# A helical minibinder on a bacterial PIN domain

The binder covers a patch of a bacterial PIN domain protein that runs from the target's N-terminus, across exposed strands and a helix, to a polar loop. The binder's third helix lies along this patch, with its first helix beside the N-terminal end.

Target: MNKNKIEYLVETDILLDHLKNHSNSLSVLEKAMSSGICFTTVINSSELIYSVNSKNEKDILLSLLNALKVLGLHSRYSLYVDEYIGKVLSVRDAIICTVAKLNKLLILTDDTKKFENSGIKVLTSKDL

Starting binder: DDLFEVYDRIFELLLFLIERAEKKDLKALYEMLEELEKKMLSELEKKRKRIERSSNFKDDDESDYEYLYAYVSQRFVVLDRILENKMRKN

Backbone model:
């Protein structure tokens, strides 16, 4: 399969921004979907599911997650997180970097400081 | 590769039609896109379920249909949003 499209690992902030978008313009997530393909992880989907407060919000979220490729966490990922010691502030962020690295994904987020020392390429809303 | 390229071309044509559609045709176009999306995703879902494996990596054998499902689904998210915006402006 020829995959010449940009492949994004979409952080929770971008997913949340999409769910809150009531404007007539495309969200950052939708812009990324139009130019490439978007992934997220079980960490990101869990953070969103944990935060929803109503059945309607949950139904909308589950529909969004069904459109995304939500990547699981392989048991071996813990063997790679030590590469990020001193480069990111949390185990959560180190696991996100591990997923991005092993799947050759770019991280899409507006919180660029979290990953600026990770060695993973980061794109923001301004890059879309 | 050939199947991904066919989908990519289909979505380019669908966008072309949406951008040039007149107000009178928007409802019919919306209904056609909804039917097409249901058919395309249903066929990909059948192939995805036959593998019956969870995926932790984007590139394993089962991920080809999961990749295509995500790609098709995301393109329809964008097309639907564009069409809805056009219908709302009119």
């Amino acid at each position: 399969m020829n995959k010449n499209k940009i492949e994004y690992l979409v952080e929770t902030d971008i997913l949340l921004d999409h769910l809150k978008n009531h404007s007539n313009s495309l969200s950052v997530l939708e812009k990324a979907m139009s130019s490439g393909i978007c992934f997220t992880t079980v960490i990101n989907s869990s953070e969103l599911i944990y935060s929803v407060n109503s059945k309607n919000e949950k139904d909308i979220l589950l529909s969004l997650l069904n459109a995304l490729k939500v990547l699981g966490l392989h048991s071996r990922y813990s063997l790679y997180v030590d590469e990020y010691i001193g480069k990111v502030l949390s185990v959560r962020d180190a696991i996100i970097c591990t997923v991005a690295k092993l799947n050759k994904l770019l991280i899409l987020t507006d919180d660029t400081k979290k990953f600026e020392n990770s060695g993973i390429k980061v794109l923001t809303s301004k890059d879309l | 590769d050939d199947l991904f390229e066919v989908y990519d071309r289909i979505f380019e044509l669908l966008l072309f039609l949406i951008e040039r559609a007149e107000k009178k045709d928007l409802k019919a176009l919306y209904e056609m896109l909804e039917e097409l999306e249901k058919k395309m995703l249903s066929e990909l879902e059948k192939k995805r379920k036959r593998i019956e494996r969870s995926s932790n990596f984007k590139d394993d054998d089962e991920s080809d249909y999961e990749y295509l499902y995500a790609y098709v689904s995301q393109r329809f998210v964008v097309l639907d949003r564009i069409l809805e915006n056009k219908m709302r402006k009119n």

All structures and binding changes here come from a computational model judging predicted interfaces, and none is measured. Swaps are always in the binder, and each design is compared with the incumbent, the best so far.

## The target's N-terminus and strands

The first design combines D1V and Y67Q. Binder D1 rests on target M1 and hydrogen-bonds to the backbone of M1 and N2, while Y67, in helix 3, hydrogen-bonds to target E7 and lies on I37 and F39. Relative to the starting binder, the pair weakens the predicted association. V1 has no lasting contact and Q67 only grazes E7 and I37, so either loss could be responsible.

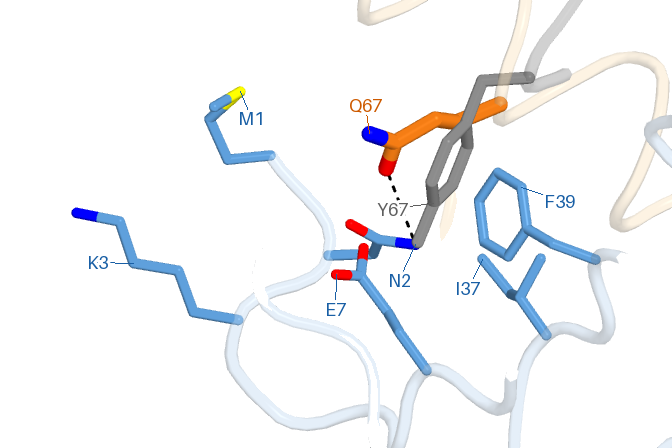
Y67Q near target E7, I37 and F39, with the old side chain gray, the new one orange and target residues blue. These views use one predicted model apiece and draw its polar contacts as dashes; the text follows the consensus of the predictions, so the two can differ.

Next, Y67R replaces the same tyrosine, and N85S shortens an asparagine that touches target N24 and bonds to its backbone. Interaction with the target is predicted to be favoured, making this the incumbent. R67 packs against target E7 and F39 and forms a salt bridge with E7, while S85 hardly reaches N24. Arginine plausibly suits an acid beside an aromatic ring, offering both charge and a long stem.

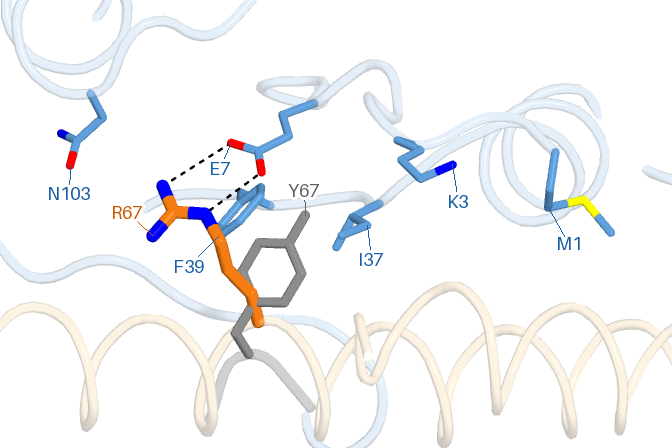
Y67R beside target E7, I37 and F39.

R67L changes that arginine, together with Q74L. Binder Q74 sits against target M33 and C38 and hydrogen-bonds to the backbone of C38 and A67. When both are introduced, predicted binding is greatly weakened. The model cannot place the binder with confidence. Leucine can supply neither the salt bridge nor the backbone bonds, which may explain it.

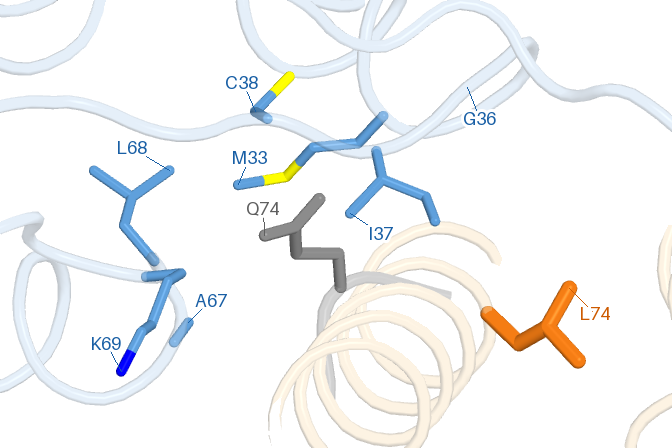
Q74L laid onto the incumbent's pose, near target M33, C38 and A67.

## Along the face of helix 3

A70L enlarges an alanine that only brushes target I37, A67 and K69. It comes with R81H, where the arginine bonds to the backbone of target S23 and S25, lies on L26 and pairs with E30. With these in place, the modelled target is engaged better, and both swaps are kept. L70 settles onto target I37, F39 and K69, apparently filling greasy space that alanine leaves open. H81 keeps the S23 bond and the packing, and hydrogen-bonds to E30. Binder S85 now bonds to target N24 too.

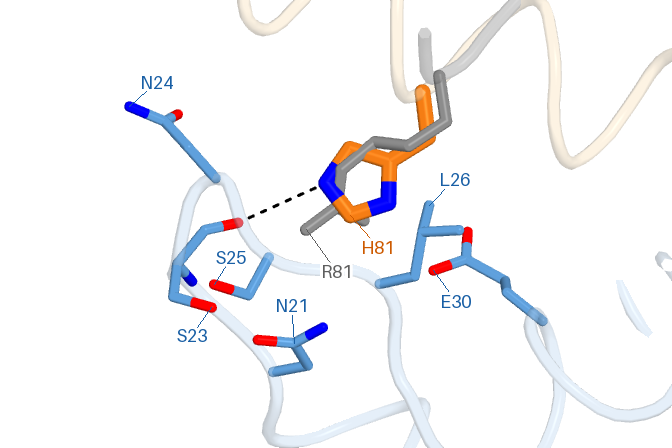
R81H among target S23, L26 and E30.

D8M replaces a helix 1 aspartate paired with target K5, and L70E replaces the leucine on target I37, F39 and K69. Introducing them sharply lowers predicted affinity. No reliable pose emerges. Burying a carboxylate against hydrophobic strand residues is probably costly, even near a lysine, though the K5 partner disappears too.

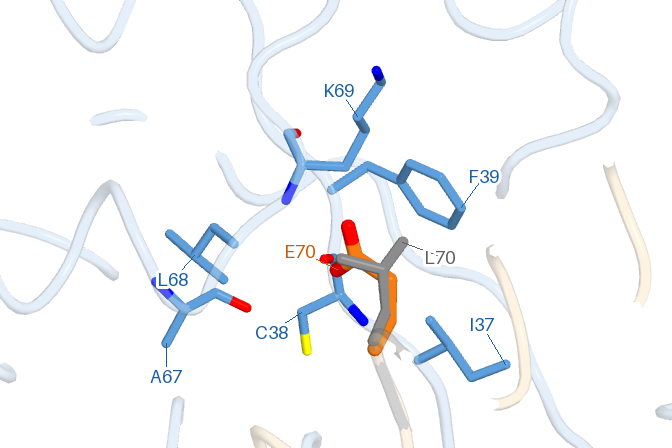
L70E laid onto the incumbent's pose, near target I37, F39 and K69.

Then come S73A, at a serine just reaching target A67, and V77I, at a valine resting on target M33. Relative to the incumbent, they strengthen the computed association and are carried forward. A73 packs against target A67, I77 stays on M33, and binder L70 gains contact with target L68. A snugger nonpolar fit is a likely reason, though the two contributions cannot be separated.

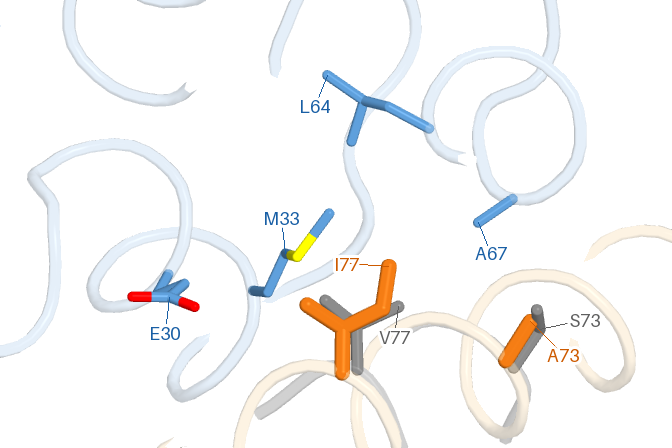
V77I and S73A facing target M33, L64 and A67.

Q74H alters the glutamine bonded to the backbone of target C38 and A67, and R88Q alters an arginine bonded to target N24. Under this variant, interaction is predicted to be strongly disfavoured. The binder's placement becomes uncertain. Histidine is polar, but its ring may not match the reach and geometry of glutamine's amide, and the change at 88 could add to the cost.

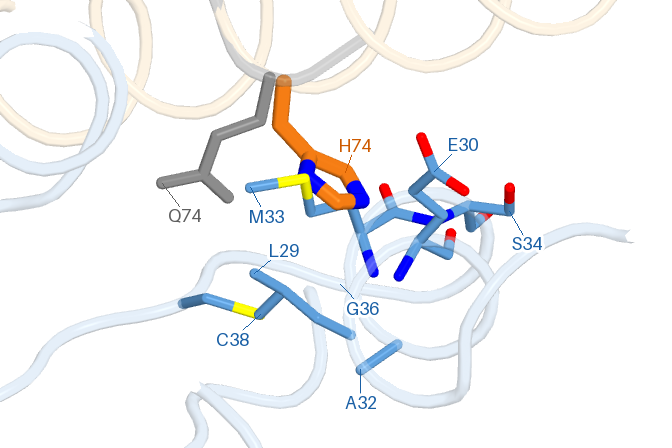
Q74H laid onto the incumbent's pose, near target M33, G36 and C38.

## The flanks of the interface

K46Q changes a helix 2 lysine with no steady target contact, and D64F an aspartate that skims target M1. When they enter the incumbent, predicted binding is essentially unchanged, so neither is kept. Q46 stays clear and F64 still only skims M1. An aromatic ring seems to gain little with so little to lie on.

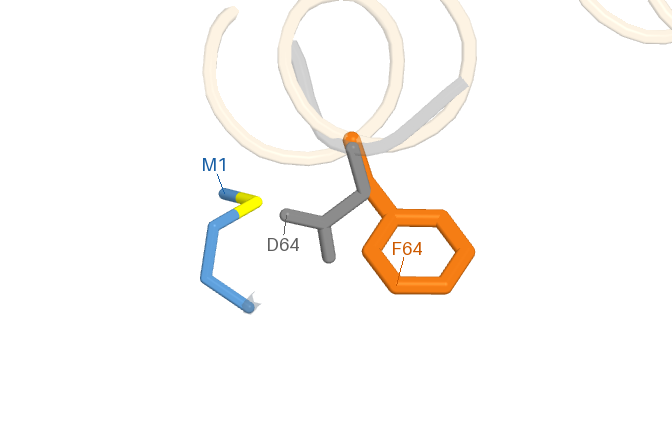
D64F near target M1.

E66R reverses a charge that pairs with target K69, while I77R replaces the isoleucine on target M33. With both in place, the target is engaged far worse in the model. R66 has no stable partner, R77 barely reaches target A67, and binder L70 and A73 lose their packing on target L68 and A67. Repulsion from K69 and a charge on a nonpolar patch are both plausible causes.

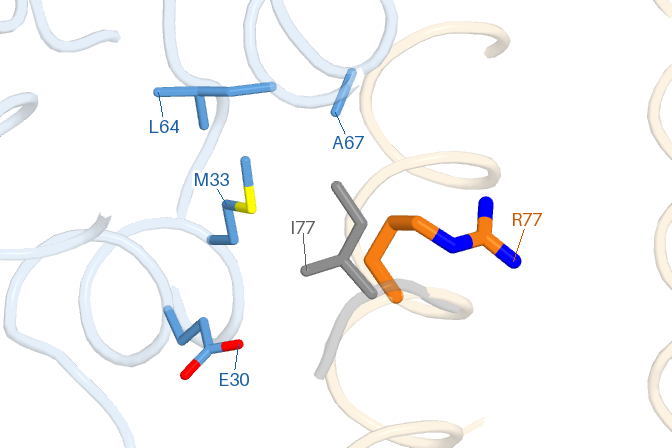
I77R near target M33, L64 and A67.

F4Y adds a hydroxyl to a helix 1 ring lying on target K5 and I37, and I82F enlarges a residue at the fringe of target L26. Introducing the pair lowers the expected affinity. Y4 does extend to target M1 and N2, and F82 packs on L26. However, binder V78 shifts from target L26 to M33, A73 leaves target A67, and R75 loses its bond to the M33 backbone. The added bulk may unseat helix 3.

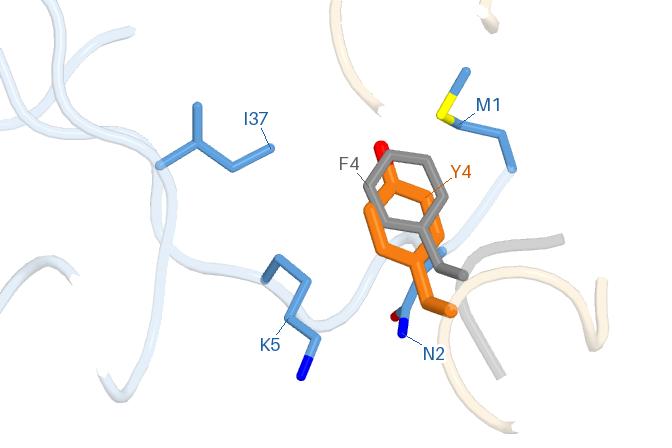
F4Y among target M1, N2, K5 and I37.

Y71D replaces a tyrosine against target K5 and I37, alongside K89H at a lysine hardly touching target N24. Relative to the incumbent, these do not appreciably alter the predicted association, and are dropped. D71 keeps both neighbours and forms a salt bridge with K5, while H89 has no steady contact. Binder R75 loses its bonds to the backbone of target M33 and S34, perhaps cancelling the gain.

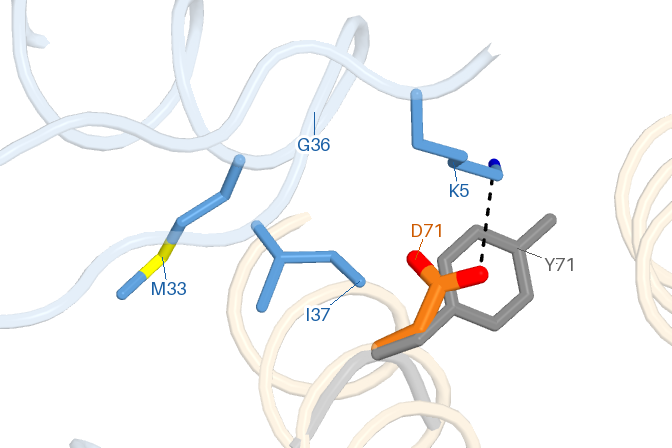
Y71D beside target K5 and I37.

F4L trims the ring on target K5 and I37, and D8E lengthens the acid paired with K5. Under this variant, interaction is predicted to be unaffected, and the incumbent stays. L4 packs on target N2 and K5, E8 preserves the salt bridge, and binder R67 slips off target F39. This edge appears to tolerate conservative changes.

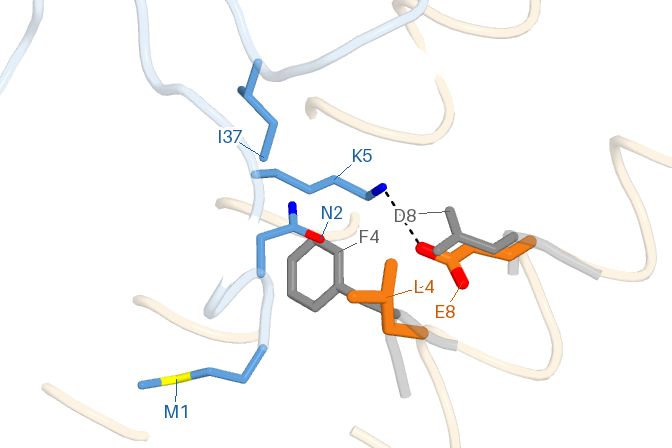
F4L and D8E near target N2, K5 and I37.

## The hydrophobic centre and its polar neighbours

L70D replaces the leucine covering target I37, F39, L68 and K69, and Y71W enlarges the ring on target K5 and I37. When they are introduced, computed binding is severely weakened. There is no trustworthy pose to inspect. An acid on the hydrophobic patch is again suspect, although tryptophan might also crowd the site.

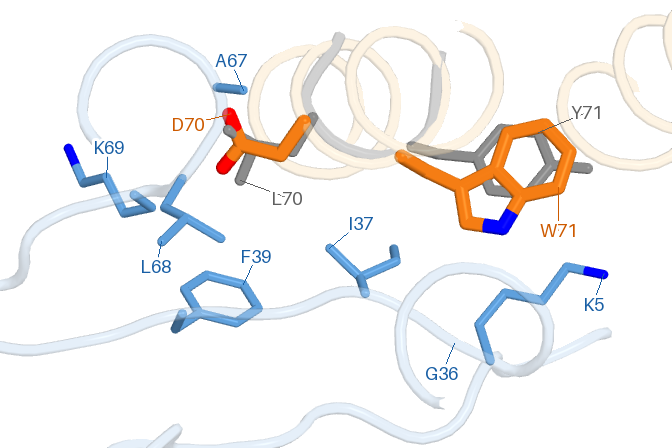
L70D and Y71W laid onto the incumbent's pose, near target K5, I37, F39 and K69.

Another design pairs L70D, at that same leucine, with R88E, which replaces the arginine bonded to target N24. With these in place, the target is predicted to be engaged much worse. Again the model settles on no convincing arrangement. Every design with an acid at 70 shares this result despite different accompanying swaps, which points to that position without isolating it.

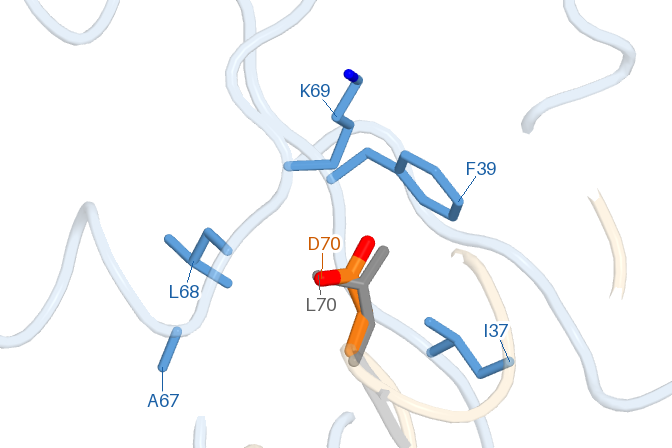
L70D laid onto the incumbent's pose, near target I37, F39, L68 and K69.

D8N neutralises the partner of target K5, and I77T puts a smaller, polar residue in place of the isoleucine on target M33. Introducing them lowers predicted affinity. N8 makes no lasting contact. T77 still touches M33, but binder L70 and A73 lose their hold on target L68 and A67, as in the I77R design. Isoleucine may help seat its neighbours, though the missing salt bridge could matter as much.

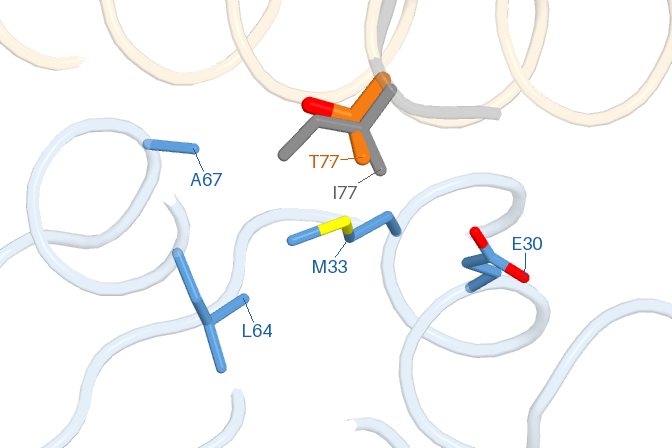
I77T near target M33, L64 and A67.

D64F returns at the aspartate skimming target M1, now with Y71F at the tyrosine on target K5 and I37. Relative to the incumbent, the modelled association is about the same, and neither is adopted. F64 remains marginal and F71 keeps the tyrosine's contacts, although binder F4 leaves target K5. The hydroxyl at 71 looks dispensable.

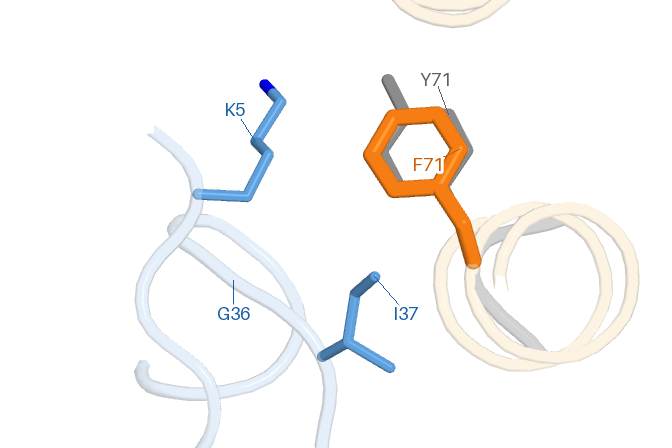
Y71F beside target K5 and I37.

E5K changes a helix 1 glutamate with no steady target contact. With it, H81L replaces the histidine that lies on target L26 and E30 and bonds to E30 and the S23 backbone. Under this variant, interaction is expected to be heavily disfavoured. The binder's new lysine makes no steady contact either, L81 retains only packing on E30, and binder A73 and R75 lose contacts. The missing hydrogen bonds at 81 are the likelier cause, though the charge reversal could act indirectly.

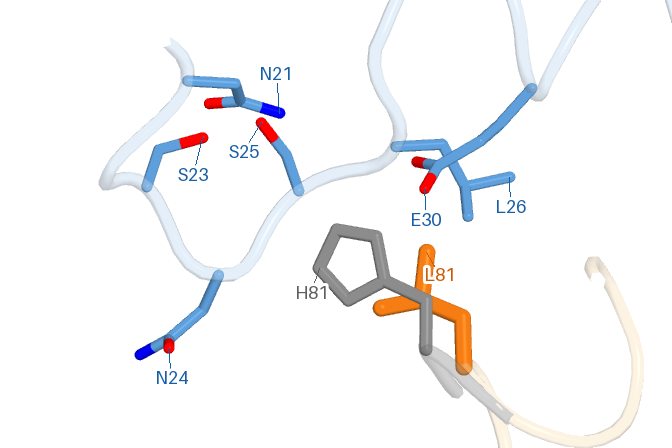
H81L among target S23, L26 and E30.

Q74E turns the amide bonded to the backbone of target C38 and A67 into an acid, and S85R enlarges the serine bonded to target N24. When both are introduced, predicted binding is drastically weakened. No dependable pose is found. Glutamate has nearly glutamine's shape but cannot donate hydrogen bonds to backbone carbonyls, and arginine may be too large beside N24.

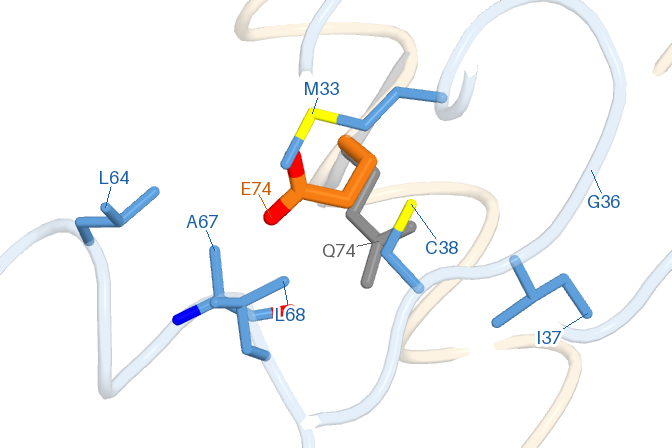
Q74E laid onto the incumbent's pose, near target M33, C38 and A67.

## What this surface asks of a binder

The best design overall carries Y67R, A70L, S73A, V77I, R81H and N85S. It has a confidently modelled interface and is predicted to bind far better than the start.

Final binder: DDLFEVYDRIFELLLFLIERAEKKDLKALYEMLEELEKKMLSELEKKRKRIERSSNFKDDDESDYERLYLYVAQRFIVLDHILESKMRKN

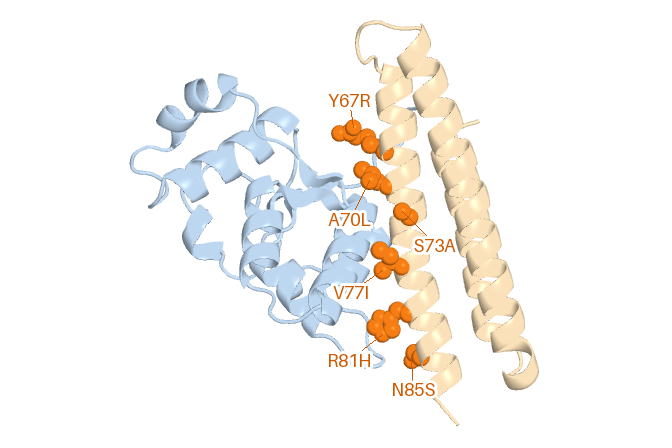
The final complex, with the target pale blue, the binder pale orange and side chains that differ from the start as orange spheres.

Because swaps come in pairs, each preference is an inference. The predictions favor a helix with a nonpolar centre: leucine at binder position 70 over target I37, F39 and L68, alanine at 73 against target A67, and isoleucine at 77 on target M33. Within that centre they favor glutamine at 74, bonded to the target backbone, since designs with leucine, histidine or glutamate there all lose a confident pose.

Around the centre, they favor complementary polar groups: arginine at binder 67 for target E7, acids at 66 and 8 for target K69 and K5, and histidine at 81 for target S23 and E30. Serine at 85 and arginine at 88 meet target N24. Binder positions 46, 64 and 89 look permissive, and 71 accepts phenylalanine or aspartate.

The changes to avoid, on these predictions, are an acid at 70, a polar or charged residue at 77, a positive charge at 66, added bulk at 4 and 82 together, and swaps that remove the hydrogen bonds at 74 or 81.